Mutating a minibinder against ribonuclease VapC

The target is the bacterial ribonuclease VapC.

Target sequence: MSRAVLDASALLALLNQEVGAEKVAPFLADAAISTVNLAEVVTRLALAGMPESAIREVLNVLPLETVLFDVEQSIEVGLLAPATRPSGLSLGDRVCLVLARRLDATAVTADQAWADIDAGVSVKLIR

Starting binder sequence: MEEIKKKAGEIAAKPIDNILEAALKGSDSGNKLSAIEVKRIAYDKSLSYEEKVKKIKENTNLPEAIIQMLVKYYEKKAAQ

Predicted structure:
């Protein structure tokens, strides 16, 4: 199994047992996530009513590598916008793609819009 | 304070239970253990940590890192 970078939708599918969760689970043992996408996950958990202590406990247990979003990644994310604009990918989507490209990893997502992206990154759609 | 911590622990356990269920489904039909049975092994005080990991590894297709995560988590919950 090649290394994966998870976007927020993929990790949320796993945590919430959404459609496709079983396709994310095999990647979890050797997965990374950007701190930007992690913030999106925490946002969704908090809006769903999960208290801070529960969120922290879940994140502490997960065997994910969390990768800090830095200036060089910021530039790469911005430069990816022209190629991804026709597909409507968000800032967070481009963050995930940039990290996957940097790590030579597969980007794992529930967002079907990624199917048509030619960004030099392998993409796994989980549903 | 103690009730707040207990409630938070119960809420946090659901995502971990969901991960276990998804991992057993995603790792192939060759798994010989259900989620309930994996948890029983993790809660079994007669087994060492290493024995728990080995027993789950021998009876599932779960990656070892996932097994270690689950055993550590459920051991911690059993101690509370």
């Amino acid at each position: 199994m090649s290394r994966a970078v998870l976007d927020a939708s993929a990790l949320l599918a796993l945590l919430n047992q959404e459609v496709g969760a079983e396709k994310v689970a095999p990647f979890l043992a050797d997965a990374a996530i950007s701190t930007v996408n992690l913030a999106e996950v925490v946002t969704r958990l908090a809006l769903a009513g999960m208290p801070e202590s529960a969120i922290r406990e879940v994140l502490n247990v997960l065997p994910l590598e969390t990768v800090l979003f830095d200036v060089e990644q910021s530039i790469e994310v911005g430069l990816l916008a022209p190629a991804t604009r026709p597909s409507g990918l968000s800032l967070g989507d481009r963050v995930c793609l940039v990290l996957a490209r940097r790590l030579d990893a597969t980007a794992v997502t529930a967002d079907q819009a990624w199917a048509d992206i030619d960004a030099g990154v392998s993409v796994k759609l989980i549903r | 304070m103690e009730e707040i911590k207990k409630k938070a622990g119960e809420i946090a356990a659901k995502p971990i239970d969901n991960i276990l269920e998804a991992a057993l489904k995603g790792s192939d039909s060759g798994n010989k253990l259900s989620a309930i049975e994996v948890k029983r092994i993790a809660y079994d005080k007669s087994l060492s940590y290493e024995e728990k990991v080995k027993k789950i590894k021998e009876n599932t297709n779960l990656p070892e890192a996932i097994i270690q995560m689950l055993v550590k988590y459920y051991e911690k919950k059993a101690a509370q």

All structures and effects on binding described here come from computational prediction, not from laboratory measurement.

Problem. Does mutating the binder's proline 63 to aspartate weaken or strengthen predicted binding?

Solution. It strengthens predicted binding, and this mutant becomes the working design. Position 63 lies in a loop, and both side chains rest against the target's Ala29, so the contacts do not explain the gain. Aspartate may suit the loop by freeing the backbone from proline's ring.

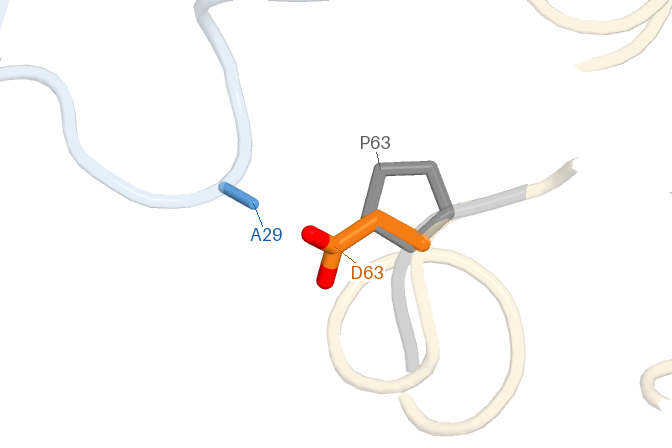
Proline 63 to aspartate beside the target's Ala29, with the old side chain gray, the new one orange and target residues blue. Only one of the repeated predictions is pictured each time, with dashes for its possible hydrogen bonds; the text follows the consensus of the predictions, so the two can differ.

Problem. Explain whether changing alanine 22 to valine gains or loses predicted affinity compared with the working design.

Solution. It loses predicted affinity and is dropped. Ala22, in the binder's first helix, touches only the target's Ala21. Valine also reaches Leu14, Gln17 and Glu22, but the binder's Lys25 loses its contact with that glutamate. The branched side chain may crowd a spot suited to a small one.

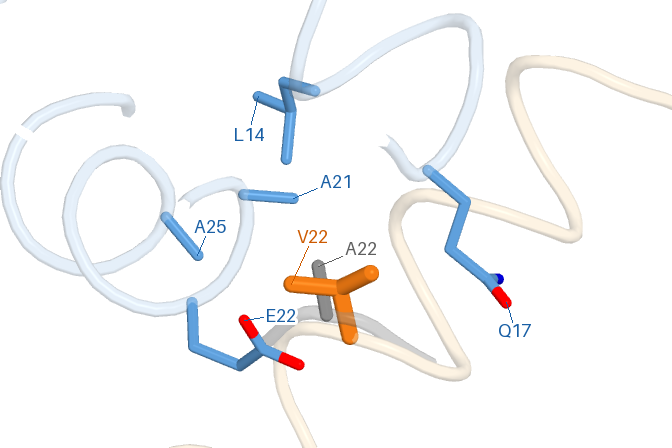
Alanine 22 to valine among the target's Leu14, Gln17, Ala21, Glu22 and Ala25.

Problem. True or false: alanine 65 to isoleucine, together with tyrosine 73 to phenylalanine, makes a weaker predicted binder.

Solution. False, it is predicted to bind more strongly, and both mutations enter the working design. Both sit in the fourth helix. Ala65 only grazes the target's Ala29, whereas isoleucine lies against Ala29 and Pro63. Phe73 gives up tyrosine's hydrogen bond to the target's Glu57 but keeps the ring against Glu57 and Val61. Added nonpolar contact is a plausible cause, though neither mutation is tested alone.

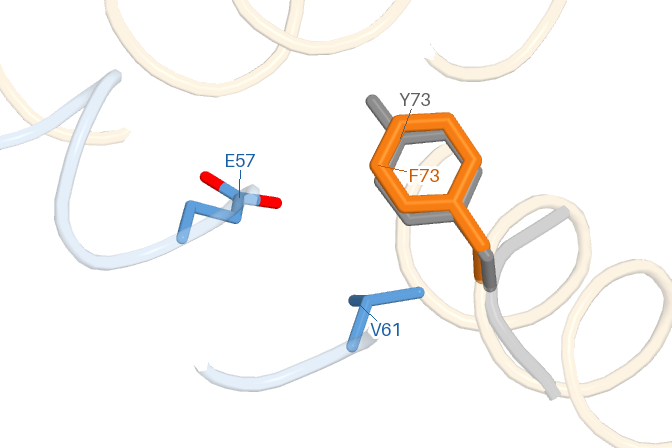
Tyrosine 73 to phenylalanine beside the target's Glu57 and Val61.

Problem. What do alanine 8 to isoleucine, proline 15 to leucine, glycine 26 to lysine and isoleucine 65 to serine together do to the modelled strength of the complex?

Solution. They weaken it greatly in the model, which finds no reliable binding arrangement. The working design stays. Its Ala8 meets the target's Ser53, Pro15 meets Leu15 and Val58, and Gly26 skims Glu22. Enlarging all three could crowd the first helix, while serine removes nonpolar bulk that covered the target's Ala29 and Pro63.

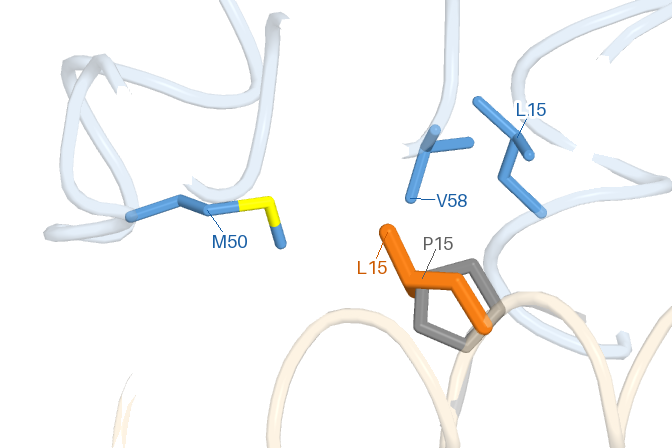
Proline 15 to leucine near the target's Leu15, Met50 and Val58.

Problem. Imagine a mutant that differs from the working design by asparagine 18 to glutamate, isoleucine 19 to leucine, methionine 69 to tyrosine and lysine 76 to glutamate. How would its predicted affinity compare?

Solution. It is far lower, with no dependable placement on the target, and the mutant is discarded. The binder's Asn18 hydrogen-bonds to the backbone of the target's Leu15, and glutamate lacks its amide hydrogen donor. The other mutations alter nonpolar contacts at 19 and 69 and put a negative charge near the target's Glu57. Any of these could contribute.

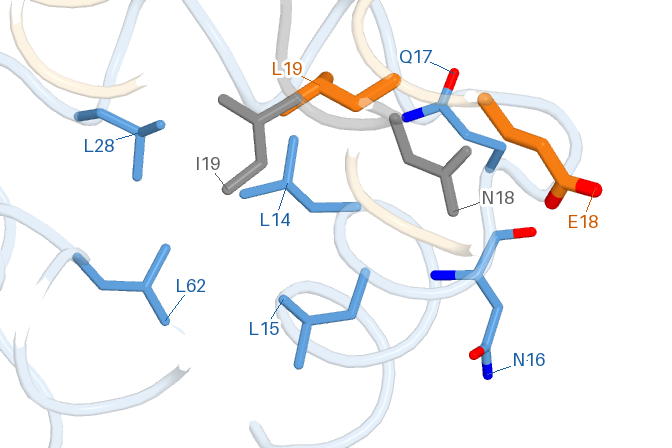
Isoleucine 19 to leucine and asparagine 18 to glutamate near the target's Leu14, Leu15, Gln17 and Leu28.

Problem. If the working design acquires phenylalanine 73 to valine, which way does predicted binding move?

Solution. Downward, so Phe73 stays. The ring spans the target's Glu57 and Val61, while valine reaches only Val61. The binder's Glu21 also loses a hydrogen bond to the target's Gln17. Being nonpolar is apparently not enough at 73, where size and shape seem to matter too.

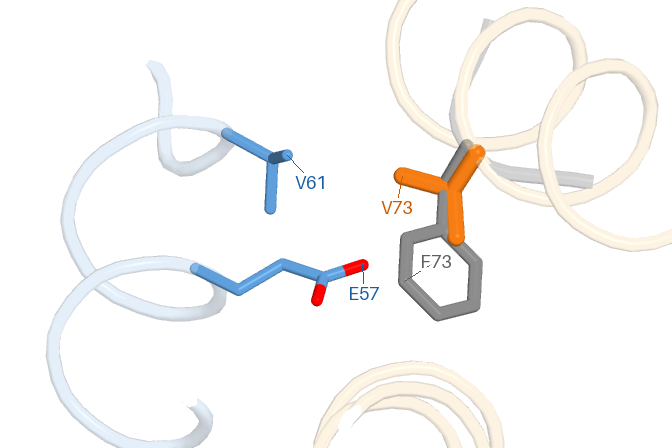
Phenylalanine 73 to valine beside the target's Glu57 and Val61.

Problem. Do alanine 12 to serine, proline 15 to valine, lysine 25 to arginine and methionine 69 to glutamine together weaken or strengthen predicted binding?

Solution. Neither; predicted binding is steady, and the working design is unchanged. Ser12 adds a hydrogen bond to the target's Glu57, and Val15 keeps proline's partners. Arg25 forms a salt bridge with the target's Glu22 and a hydrogen bond to Gln17. Gln69 bonds to the backbone of the target's Asn60 and Val61 but gives up Leu62 and Pro63. Polar gains may simply offset nonpolar losses.

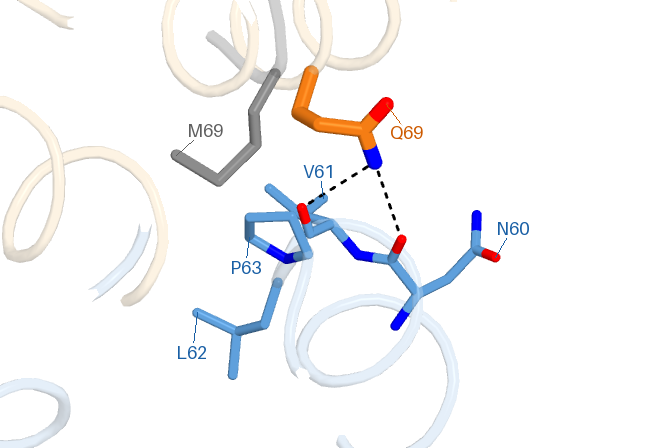
Methionine 69 to glutamine beside the target's Asn60, Val61, Leu62 and Pro63.

Problem. Explain whether a mutant with proline 15 to tyrosine, asparagine 18 to leucine, isoleucine 19 to phenylalanine and isoleucine 65 to tyrosine gains or loses predicted affinity.

Solution. It loses a great deal of predicted affinity and is set aside, its position on the target now uncertain. Leucine cannot make Asn18's hydrogen bond. Three aromatic rings also replace compact side chains, two of them facing the target's patch of Leu14, Leu15, Leu28 and Val58, where they may not fit.

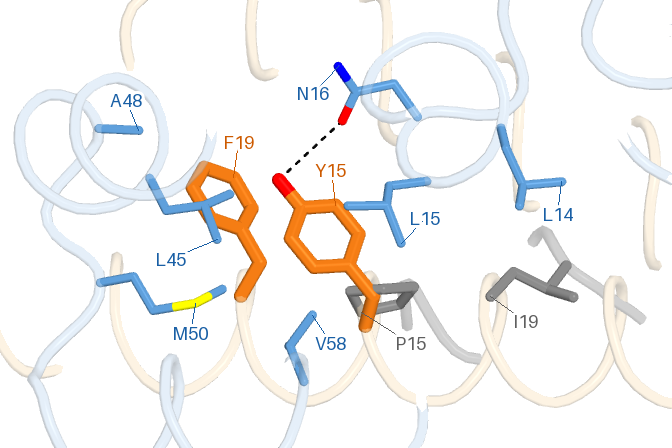
Proline 15 to tyrosine and isoleucine 19 to phenylalanine near the target's Leu14, Leu15, Met50 and Val58.

Problem. True or false: isoleucine 4 to leucine with glutamate 21 to arginine weakens predicted binding.

Solution. False; predicted binding barely shifts, and neither mutation is kept. Ile4 only brushes the target's Ser53, and leucine has no consistent partner. Arg21 trades glutamate's hydrogen bond to the target's Gln17 for a glancing contact, which suggests that this bond is dispensable.

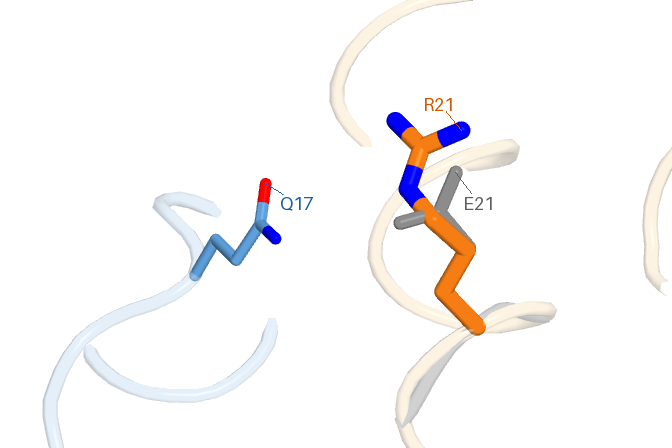
Glutamate 21 to arginine beside the target's Gln17.

Problem. What does asparagine 18 to isoleucine do to the modelled strength of the complex?

Solution. It weakens the modelled complex severely, leaving no trustworthy docking, so Asn18 stays. Asparagine rests against the target's Gln17 and hydrogen-bonds to the backbone of Leu15, a bond isoleucine cannot make. This single mutation suggests that Asn18 is an anchor, and it fits the earlier losses in mutants carrying glutamate or leucine here.

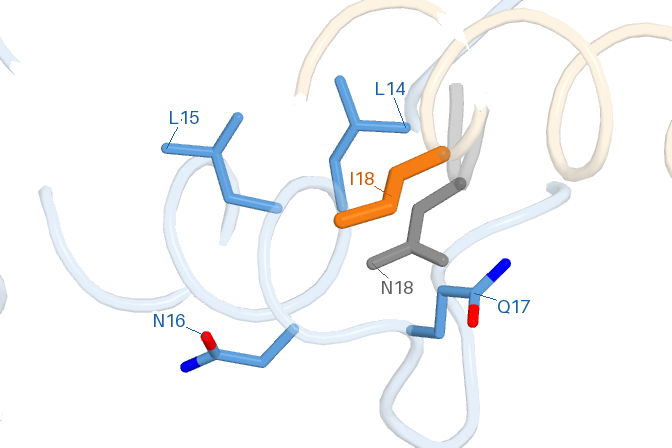
Asparagine 18 to isoleucine beside the target's Leu14, Leu15, Asn16 and Gln17.

Problem. Imagine the working design with alanine 12 to leucine, asparagine 18 to glutamine, alanine 23 to tyrosine and lysine 25 to proline. How would its predicted affinity compare?

Solution. It is much lower, with no settled binding mode, and nothing is carried forward. Glutamine keeps the amide but may be too long for Asn18's bond. Leu12 and Tyr23 add bulk near the target's Glu57 and Ala25, respectively, and Pro25 could kink the first helix. The causes cannot be separated.

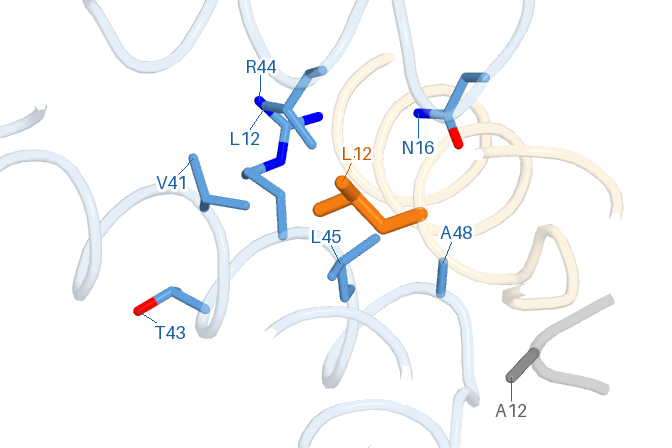
Alanine 12 to leucine, with the mutant laid onto the earlier design's pose and the target's Leu12, Asn16, Val41, Arg44 and Leu45 drawn.

Problem. If the working design acquires alanine 12 to lysine and phenylalanine 73 to leucine, which way does predicted binding move?

Solution. Sharply downward; the model cannot place this mutant with confidence, and it is dropped. Both original residues touch the target's Glu57. Lysine's charge looks complementary, but its length may not fit where alanine sits, and leucine removes the ring that also covers the target's Val61.

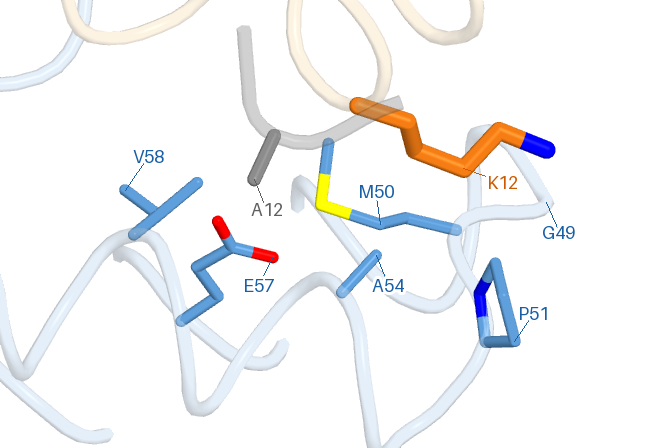
Alanine 12 to lysine near the target's Met50, Pro51, Ala54, Glu57 and Val58.

Problem. Does glycine 26 to alanine weaken or strengthen predicted binding?

Solution. Neither; it holds steady in the model, and the working design keeps glycine. Where glycine skims the target's Glu22, alanine settles against Glu22 and Pro26. The methyl group fits, and alanine generally favors helices, but no clear benefit follows.

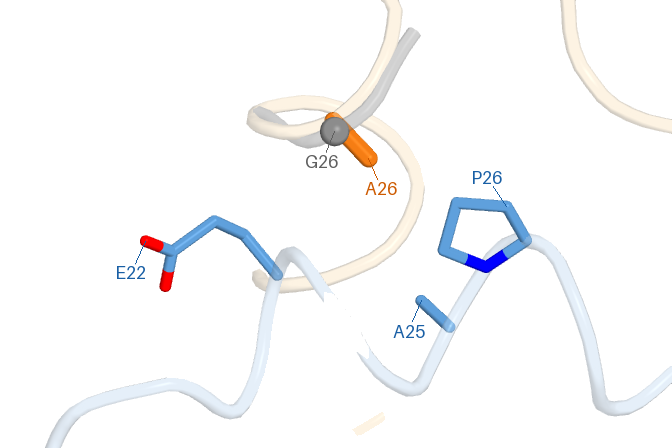
Glycine 26 to alanine beside the target's Glu22, Ala25 and Pro26.

Problem. Explain whether methionine 69 to arginine gains or loses predicted affinity.

Solution. Neither; predicted affinity is conserved, and Met69 stays. Methionine lies across the target's Val61, Leu62 and Pro63. Arginine keeps contact with Val61 and Pro63 and hydrogen-bonds to the backbone of Asn60 and Leu62. Like glutamine earlier, it suggests that a flexible polar side chain can serve here.

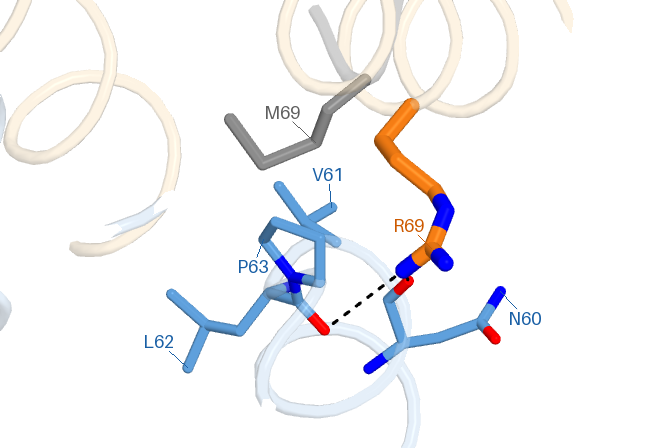
Methionine 69 to arginine beside the target's Asn60, Val61, Leu62 and Pro63.

Problem. True or false: combining alanine 8 to leucine, glutamate 21 to tyrosine, lysine 25 to leucine and aspartate 63 to glutamate makes a weaker predicted binder.

Solution. True, it is predicted to be far weaker, with no convincing arrangement, and is discarded. Leu8 adds bulk by the target's Ser53, and Glu63 lengthens the side chain by Ala29. Tyr21 and Leu25 put less polar groups opposite the target's Gln17 and Glu22, which may suit them poorly. No single cause stands out.

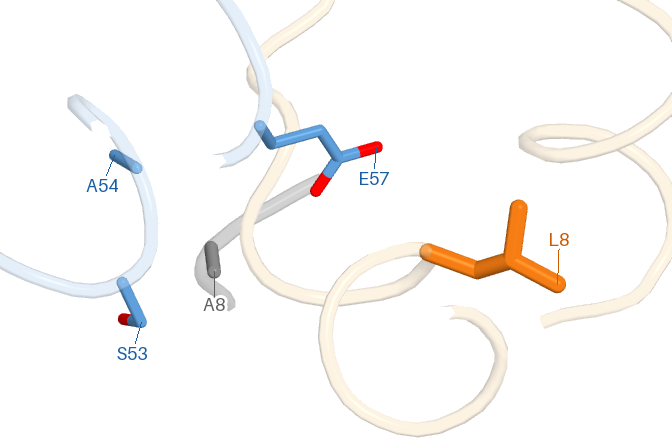
Alanine 8 to leucine, with the mutant laid onto the earlier design's pose, near the target's Ser53, Ala54 and Glu57.

Problem. What do isoleucine 19 to methionine, alanine 22 to lysine, isoleucine 66 to phenylalanine and phenylalanine 73 to tyrosine do to the modelled strength of the complex?

Solution. They weaken it greatly in the model, leaving the binder's placement unresolved, and none is kept. The mutations reshape both isoleucines that meet the target's Leu28 and enlarge position 22, where even valine is unfavorable. Tyr73 seems a less likely cause, since the starting design accommodates it.

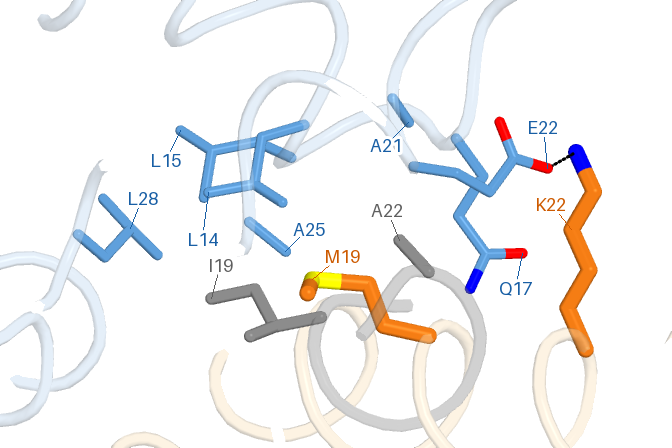
Isoleucine 19 to methionine and alanine 22 to lysine near the target's Leu14, Ala21, Glu22 and Leu28.

Problem. Imagine a mutant that differs from the working design only by methionine 69 to tyrosine. How would its predicted affinity compare?

Solution. It is far lower, so methionine remains. Tyrosine touches the same target residues, Val61, Leu62 and Pro63, so its own contacts do not explain the drop. The binder's Ile19 and Ile66 lose the target's Leu28 and Ala29, but that also happens with the tolerated arginine. Here, however, the binder's Phe73 also leaves the target's Glu57. A rigid ring may displace neighbors more than a flexible chain does.

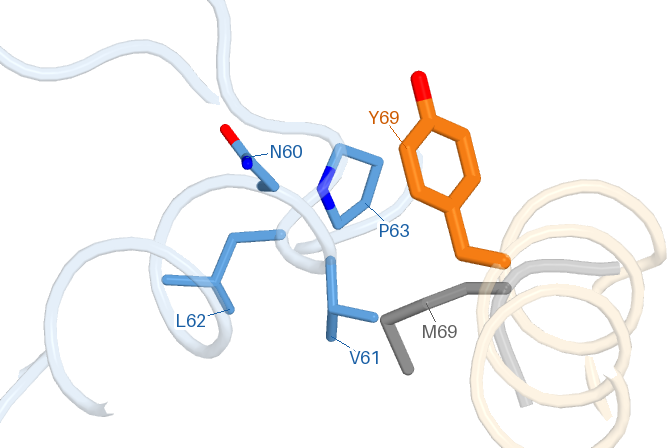
Methionine 69 to tyrosine beside the target's Asn60, Val61, Leu62 and Pro63.

Problem. If the working design acquires lysine 5 to glutamate, proline 15 to alanine, glutamate 21 to lysine and glycine 26 to alanine, which way does predicted binding move?

Solution. Upward, and all four join the working design. Ala26 again meets the target's Glu22 and Pro26, though alone it made little difference. The others make only faint contacts with the target: Glu5 with Ser53, Ala15 with Leu15 and Val58, and Lys21 with Gln17. Elsewhere, the binder's Lys77 gains a salt bridge with the target's Glu57. Removing proline and glycine may steady the first helix, but no one mutation can be credited.

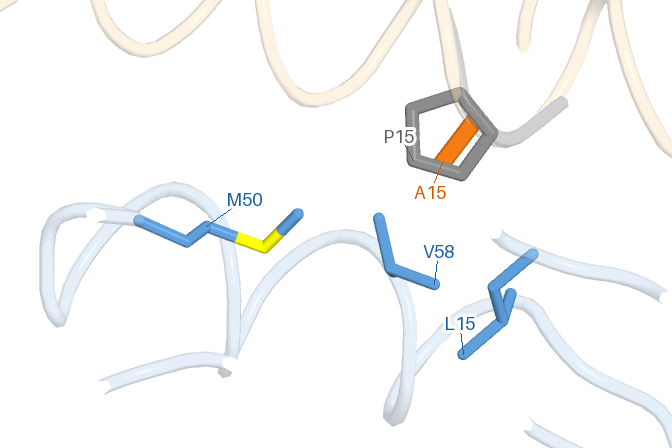
Proline 15 to alanine near the target's Leu15, Met50 and Val58.

Problem. Do isoleucine 11 to serine, alanine 12 to glycine, alanine 23 to valine and phenylalanine 73 to methionine together weaken or strengthen predicted binding?

Solution. They weaken predicted binding greatly and are dropped. Ile11 covers the target's Met50, Pro51 and Ala54, while serine keeps only Ala54. Gly12 makes only fleeting contacts, and Met73 leaves the target's Glu57 and Val61 for Pro63. Val23 gains contact with the target's Ala25, apparently too little to offset the lost nonpolar surface.

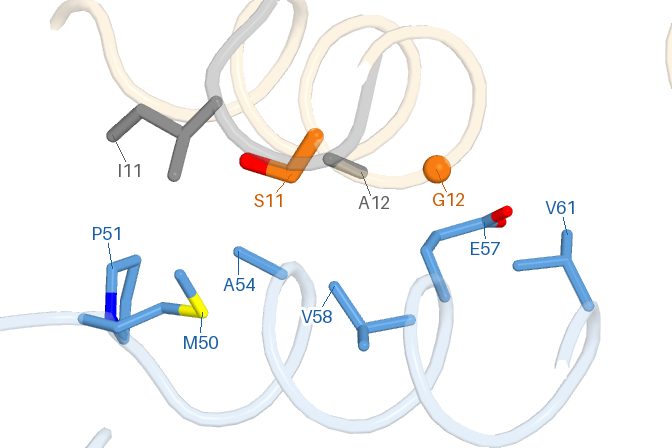
Isoleucine 11 to serine and alanine 12 to glycine near the target's Met50, Pro51, Ala54, Glu57, Val58 and Val61.

The best design overall is the working design carrying Glu5, Ala15, Lys21, Ala26, Asp63, Ile65 and Phe73. It is predicted to bind far better than the starting design, and its interface is modelled with confidence.

Final binder sequence: MEEIEKKAGEIAAKAIDNILKAALKASDSGNKLSAIEVKRIAYDKSLSYEEKVKKIKENTNLDEIIIQMLVKFYEKKAAQ

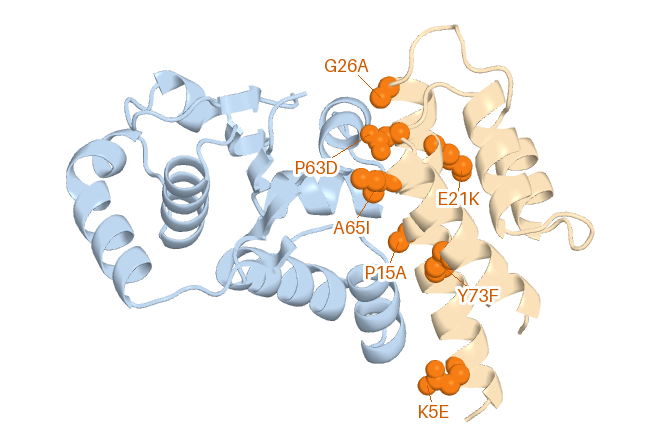
The final complex, with the target pale blue, the binder pale orange and side chains that differ from the start as orange spheres.

Against this target, the predictions favor a mostly nonpolar face built from the binder's first and fourth helices. In the first, Ile11 covers the target's Met50, Pro51 and Ala54, Ile16 meets Val61, and Ile19 meets Leu14 and Leu15. In the fourth, Ile65 and Ile66 cover the target's Leu28, Ala29 and Pro63, and a phenylalanine ring at 73 spans Glu57 and Val61. Among polar residues, the predictions favor Asn18 for its bond to the target's Leu15 backbone, and aspartate over proline at 63. The binder's Lys25 and Lys77 face the target's Glu22 and Glu57.

The predictions also favor a flexible side chain at binder position 69 and small ones at 8, 12, 15, 22 and 26, although the case against bulk at these sites comes from combined mutations everywhere except 22. They argue against replacing Asn18, putting tyrosine at 69, shrinking Phe73, or adding bulk merely to gain contacts.